Interviewer: The target is a RES domain-containing protein from Alphaproteobacteria: MMPPSRKPRDNDLIDALEASEKIIYDGRVWRVLRAGRDSLAGSRPQGRWDDGSFDVLYTAREADGALAEIYFHLMRGQPVFPSRMEFTLAEISLNLKRALKLADLAALDSLGVDTGNYGRAHFARRLTEYTRTQEIAETAHFLDFDGLIVPNARWDCDNVVIFTGRVGPEAISTIAEQSPVDWEAWKQRANFP

The starting binder is a nanobody, numbered sequentially along its chain: QVQLVESGGGLVQAGGSLRLSCAASGFTLSGFAVGWYRQAPGKEREFVAAINDYYDKTYYADSVKGRFTISRDNAKNTVYLQMNSLKPEDTAVYYCAVKDPYDSPDSKDADYWGQGTQVTVSS

Predicted complex (target, then binder):
């Protein structure tokens, strides 16, 4: 038998995730996306929790959490937000039947995530963090979890990363959309310095 | 006004090289993933290369991998596409675009497009 052409998975990680309790998530999530895009379409952005090998949908358990993640992502090093780039805030109904909950920094640390500056690490340290978080997400997907519940890096809430290939059409639907997002009004309400 | 302006296109012999530039004005590129796309006459626009907004990871279409290199210079607010070993099938209008943070690197969709620059590779 020829050896596989890709990296072997971390067996200790597999064992840790197999030992983890599977939970049900039945509730609402929020997502910020470009106006005119399908709010339920999965993608492979190779962000914190996907390595590009499967489709994901990044959401937050609170609207402000979804807004904060996009705002800080786009505003780092940006003095001006382009006015012609419009965003939609989508409210989504979600039922995950087999989610993996890693909802605090201790859980992430126990799996080898560098949690010292979660979401705020310097560019080079962000690569190191993302290597491990992407490995965790791929392993969870391999083990048939349908999503992750993880800390939001910018707001005091959870994110829900949906493995869209594991979720049937009756388990996810758009409840409402608000477009366009008024970033200046939100920034003032959120009381940024 | 917000603009992306491509430059560096032209006519080149097969096997030659060109460097395309994508300069932004009216906003700063450093927070955005940027992609290069191309469209030949009568064909749909296709993905060529992308550079992400987190740690400058690069992505390439299979047809250009090993020949093309995307890079970013945030001090100049510019993204480049170095095209080597050019082939007649690389002939197209090349566009740069700013990508949504949640777009796949190779997605055909992007948020904001430049006007394009023509590249013609003669045999």
């Amino acid at each position: 038998m020829m050896p596989p052409s890709r990296k072997p998975r971390d067996n200790d990680l597999i064992d840790a995730l197999e030992a983890s309790e599977k939970i049900i998530y039945d509730g609402r999530v929020w997502r910020v996306l470009r106006a005119g895009r399908d709010s339920l379409a999965g993608s492979r952005p190779q962000g914190r929790w996907d390595d590009g090998s499967f489709d994901v949908l990044y959401t937050a358990r609170e609207a402000d959490g979804a807004l904060a993640e996009i705002y800080f992502h786009l505003m780092r090093g940006q003095p001006v937000f382009p006015s012609r780039m419009e965003f939609t805030l989508a409210e989504i109904s979600l039922n995950l039947k087999r989610a993996l909950k890693l909802a605090d920094l201790a859980a992430l640390d126990s799996l080898g995530v560098d949690t010292g500056n979660y979401g705020r690490a310097h560019f080079a340290r962000r690569l190191t963090e993302y290597t491990r978080t992407q490995e965790i997400a791929e392993t969870a997907h391999f083990l048939d979890f349908d999503g992750l519940i993880v800390p939001n890096a910018r707001w005091d809430c959870d994110n829900v990363v949906i493995f869209t290939g594991r979720v049937g059409p009756e388990a996810i639907s758009t409840i409402a959309e608000q477009s366009p997002v008024d970033w200046e009004a939100w920034k003032q309400r959120a009381n940024f310095p | 006004q917000v603009q992306l302006v491509e430059s560096g296109g032209g006519l080149v012999q097969a096997g030659g090289s060109l460097r395309l530039s994508c300069a932004a004005s009216g906003f700063t590129l450093s927070g955005f993933a940027v992609g290069w796309y191309r469209q030949a006459p009568g064909k749909e626009r296709e993905f060529v290369a992308a550079i992400n907004d987190y740690y400058d990871k690069t992505y390439y279409a299979d047809s250009v991998k090993g020949r093309f290199t995307i890079s970013r210079d945030n001090a100049k607010n510019t993204v480049y596409l170095q095209m080597n070993s050019l082939k007649p099938e690389d002939t197209a209008v090349y566009y740069c675009a700013v990508k949504d943070p949640y777009d796949s690197p190779d997605s055909k969709d992007a948020d904001y497009w430049g006007q394009g620059t023509q590249v013609t590779v003669s045999s």

Where do they meet?

Designer: The binder's CDR1 lies against target L74, Q78 and M85, and CDR2 against Q46, H73 and the helix bearing Y130. CDR3 faces the target's arginines R34, R37, R44 and R84. All structures and binding changes here come from computer predictions, not measurements.

Interviewer: With that design as the reference, what does A33K in CDR1 do?

Designer: It ranks better and becomes the reference. Alanine makes no lasting contact, whereas lysine reaches target P45, lying against it and hydrogen-bonding to its backbone. Binder T28, G31 and Y55 also gain hydrogen bonds.

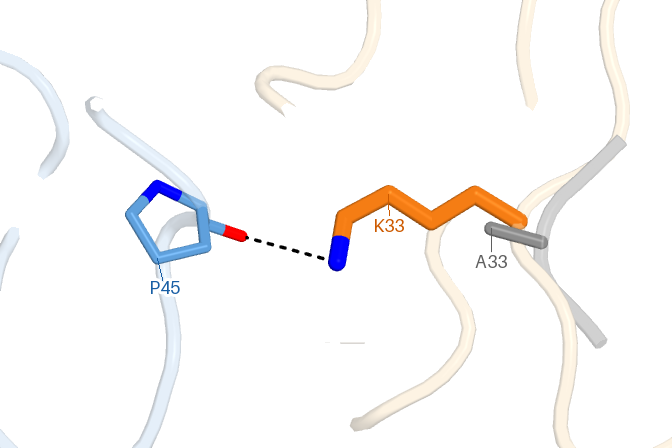
A33K beside target P45, with the old side chain gray, the new one orange and target residues blue. Each close-up shows one of several predicted models, with close polar atoms joined by dashes; some don't hold up in repeat predictions, and the text doesn't count them.

Interviewer: And F27K, in the same loop?

Designer: It ranks far worse, with no reliable placement of the binder. F27 only grazes target Q78 and P79, so contacts explain little; its ring may support the loop itself.

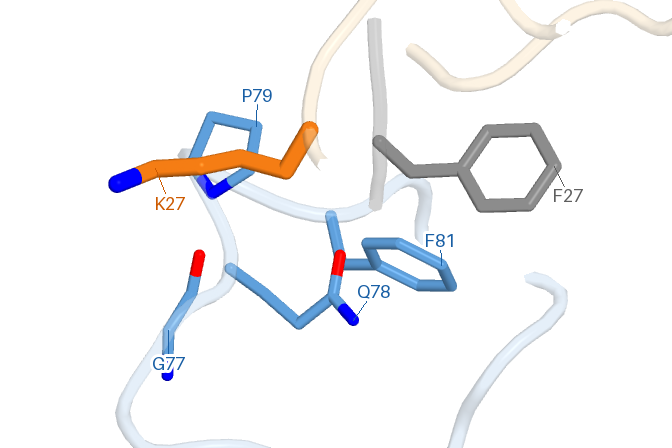
F27K overlaid on the reference pose, near target Q78 and P79.

Interviewer: What about Y54K in CDR2?

Designer: Predicted affinity decreases. Tyrosine rests against target G47, H73 and Y130, while lysine keeps only Y130. A flexible, charged chain probably covers this surface less well than a ring.

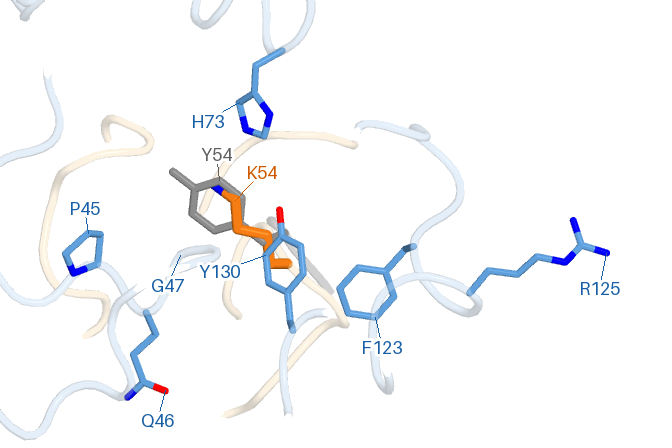
Y54K with target G47, H73 and Y130.

Interviewer: Next door, Y55D?

Designer: That is predicted to weaken binding greatly, and the docking becomes uncertain. Tyrosine leans on target Y130 and hydrogen-bonds to Q134 and the Q46 backbone. Aspartate is probably too short to span them.

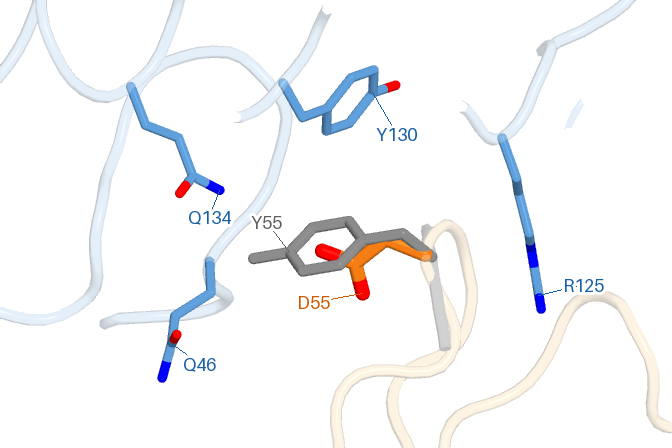
Y55D overlaid on the reference pose, near target Q46, Y130 and Q134.

Interviewer: How does F32A in CDR1 fare?

Designer: Far worse in the ranking. Phenylalanine nestles against target L74 and M85, and alanine holds neither. The binder shifts and loses hydrogen bonds from T28 and G31, suggesting that this hydrophobic contact anchors the loop.

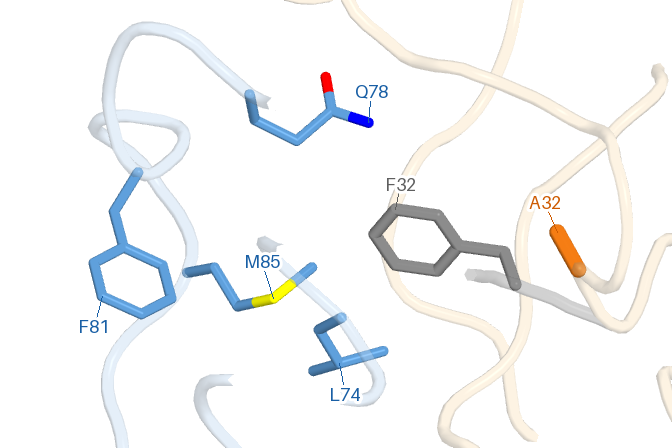
F32A with target L74 and M85.

Interviewer: What happens with D53V/Y54L/D56N in CDR2?

Designer: Predicted affinity decreases sharply. Valine loses the hydrogen bond to target H73, leucine merely brushes H73, and asparagine gives up a salt bridge to target R125. Because they change together, no single mutation can be blamed.

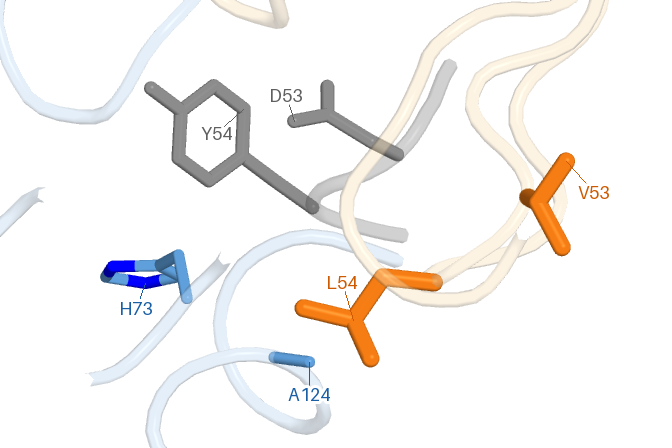
D53V and Y54L near target H73, with the old binder overlaid on the new pose.

Interviewer: Moving to CDR3, S104L?

Designer: The mutant ranks far worse and has no dependable binding position. Serine sits against target R44 and hydrogen-bonds to its backbone. Leucine lacks the hydroxyl and may be too bulky.

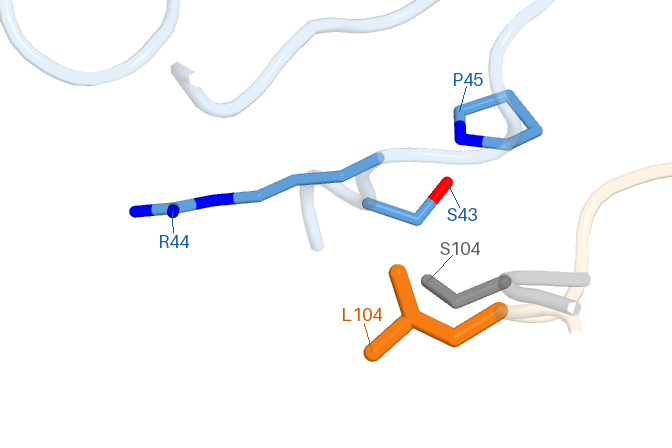
S104L with target S43, R44 and P45.

Interviewer: And K33L/D100E/S104K together?

Designer: They are predicted to weaken binding severely, leaving the pose unresolved. The mutations replace K33, which grips target P45, D100, which pairs with target R37, and S104, which binds R44. Lysine near those arginines could be repelled, but the effects cannot be separated.

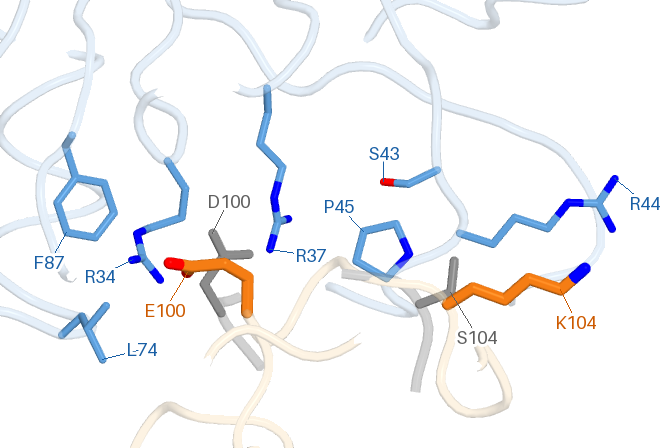
D100E and S104K overlaid on the reference pose, near target R34, R37 and R44.

Interviewer: What does P105D do in CDR3?

Designer: It ranks much worse, without a trustworthy pose. Proline lies against target P45 and restricts the binder's backbone. Aspartate may sacrifice both the nonpolar contact and the loop's shape, despite the positive charges nearby.

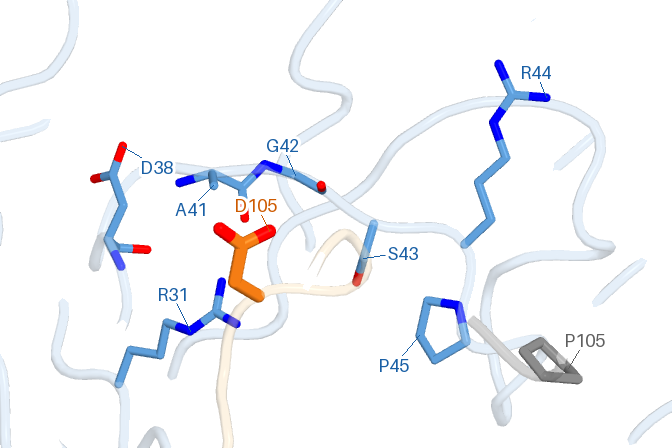
P105D overlaid on the reference pose, near target R44 and P45.

Interviewer: Further along CDR3, D111Y?

Designer: Predicted affinity is essentially unchanged, so the reference stays. Aspartate forms salt bridges with target R34 and R37; tyrosine instead rests against R34, R84 and M85. Binder D109 takes up a bridge to R37, which, with the added packing, may offset the loss.

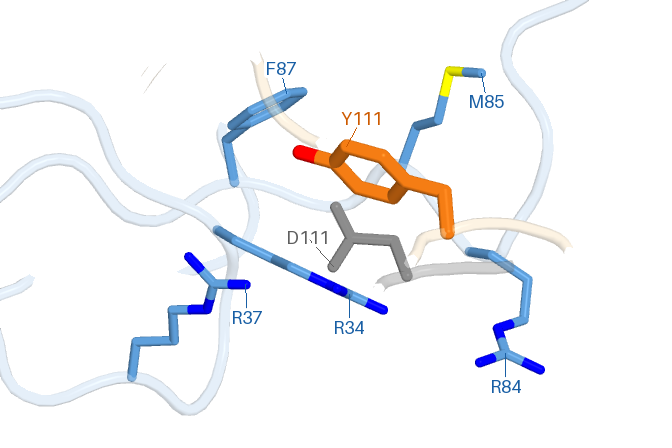
D111Y with target R34, R37, R84 and M85.

Interviewer: How about P105F?

Designer: It ranks worse. Phenylalanine contacts target Q46 instead of P45, and binder K57 loses its hydrogen bond to Q46. Nonpolar character alone apparently cannot replace proline's compact ring.

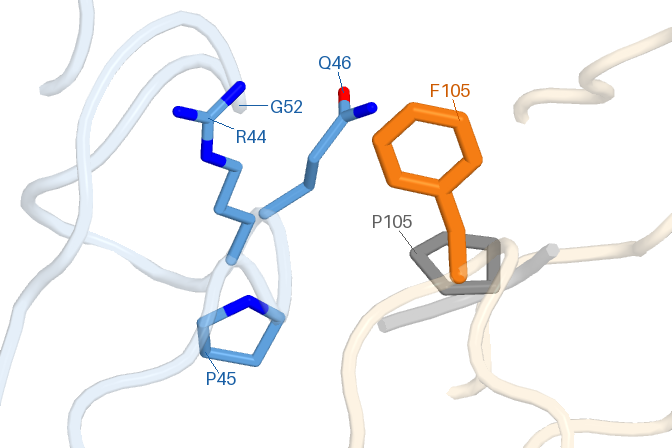
P105F with target P45 and Q46.

Interviewer: And K33R, which keeps the charge?

Designer: Predicted affinity decreases steeply. Arginine still hydrogen-bonds to the target's P45 backbone but no longer nestles against that residue, and binder T28, Y55 and K57 lose hydrogen bonds. Its broader tip may disturb the surrounding fit.

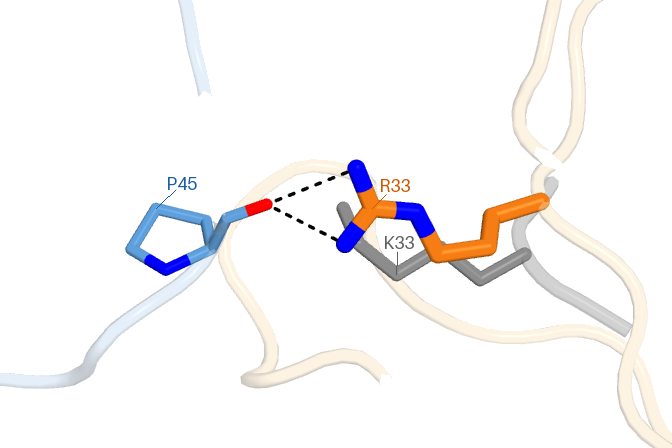
K33R beside target P45.

Interviewer: What about F32Y?

Designer: That is predicted to weaken binding. The ring keeps target L74 but trades M85 for F81, and binder T28 loses its bond to the target's G77 backbone. The added hydroxyl seems ill-suited to this hydrophobic patch.

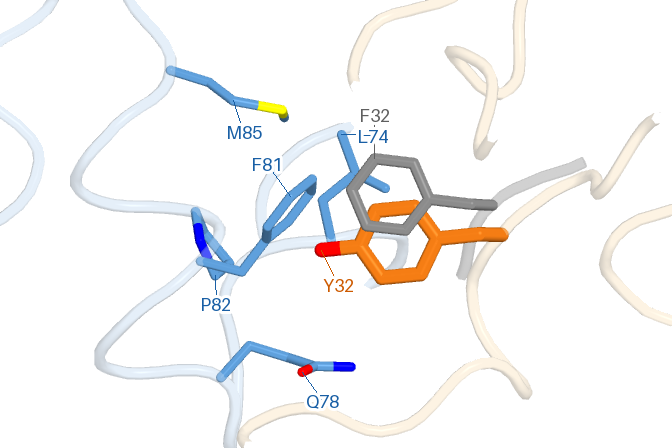
F32Y with target L74, F81 and M85.

Interviewer: Back in CDR2, Y54W?

Designer: Predicted affinity increases, and this mutant becomes the reference. Tryptophan retains the contacts with target G47, H73 and Y130, while its backbone hydrogen-bonds to R126. Considering the lysine result too, a broad aromatic face appears to suit this spot.

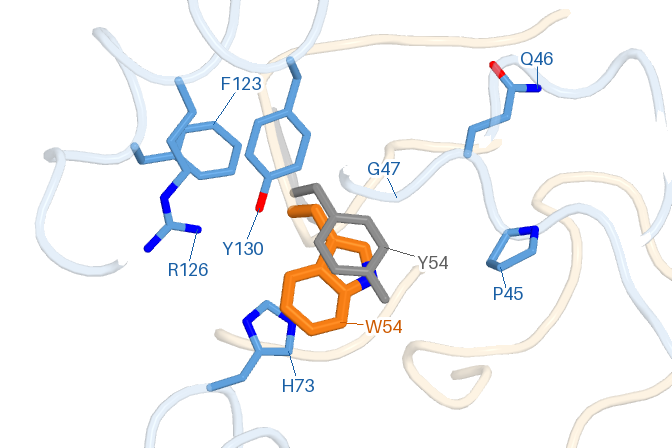
Y54W with target G47, H73, R126 and Y130.

Interviewer: What comes of G31A/Y59V/D111I, across all three loops?

Designer: The mutant ranks better, and all three mutations carry forward into the reference. A31 preserves the backbone bond to target H73. V59 only skims target Q46, losing tyrosine's hydrogen bond, while binder N52 now bonds to that side chain. I111 exchanges salt bridges for packing against target R34 and M85 and a backbone bond to R84. That packing may help, but the credit belongs to the combination.

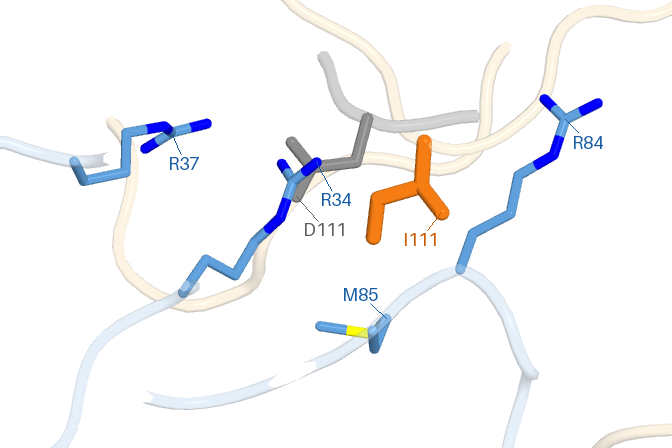
D111I with target R34, R37, R84 and M85.

Interviewer: And G26T/V59Y/D109E?

Designer: It ranks worse. In CDR1, threonine loses glycine's faint contact with target P79 and V80. Y59 regains its bond to target Q46, and E109 keeps the salt bridge to R37. Meanwhile, binder S30 leaves target F123, and W54 loses a bond to the H73 backbone. The contacts don't single out a cause.

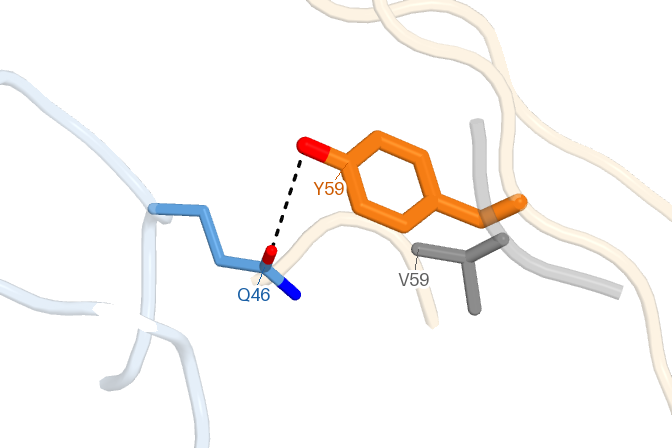
V59Y beside target Q46.

Interviewer: What does I111S do?

Designer: It is predicted to weaken binding, so isoleucine stays. Serine hydrogen-bonds to target R34 but gives up the packing against R34 and M85 and the backbone bond to R84. With tyrosine also tolerated earlier, this position seems to need bulk once its negative charge is gone.

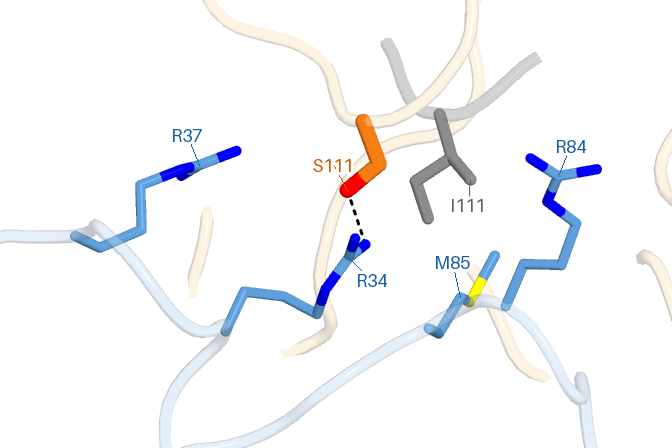
I111S with target R34, R84 and M85.

Interviewer: Which design comes out on top?

Designer: G31A/A33K/Y54W/Y59V/D111I, which ranks far better than the start and has a confidently predicted interface: QVQLVESGGGLVQAGGSLRLSCAASGFTLSAFKVGWYRQAPGKEREFVAAINDWYDKTVYADSVKGRFTISRDNAKNTVYLQMNSLKPEDTAVYYCAVKDPYDSPDSKDAIYWGQGTQVTVSS

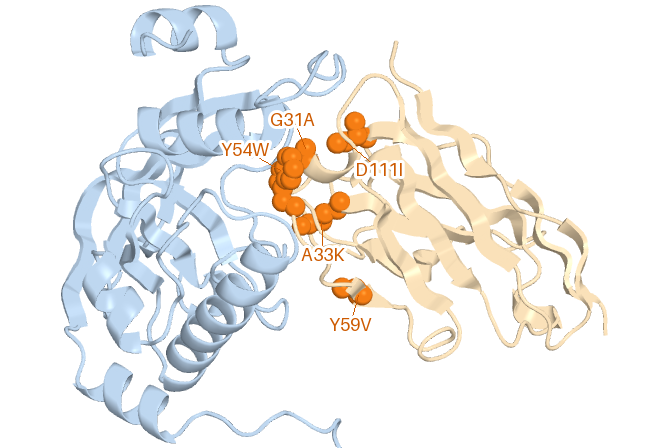
The final complex, with the target pale blue, the binder pale orange and the mutated side chains as orange spheres.

Interviewer: So what does this target want from a binder?

Designer: In CDR1, the predictions favor phenylalanine at 32 against target L74 and M85, and lysine at 33 reaching P45. In CDR2, they favor tryptophan at 54 beside target H73 and F123, and tyrosine at 55 spanning Q46, Y130 and Q134.

In CDR3, they favor a small serine at 104 for the target's R44 backbone and proline at 105 against P45. Isoleucine at 111 suits target R34 and M85, while binder D100, D103 and D109 supply negative charge around R37, though none of those aspartates is tested alone.

The predictions discourage swapping the aromatics at 27, 54 or 55 for charged residues, enlarging 104, replacing P105, or shrinking 32 or 111. Even the conservative F32Y and K33R rank worse, so shape appears to matter here as much as chemical class.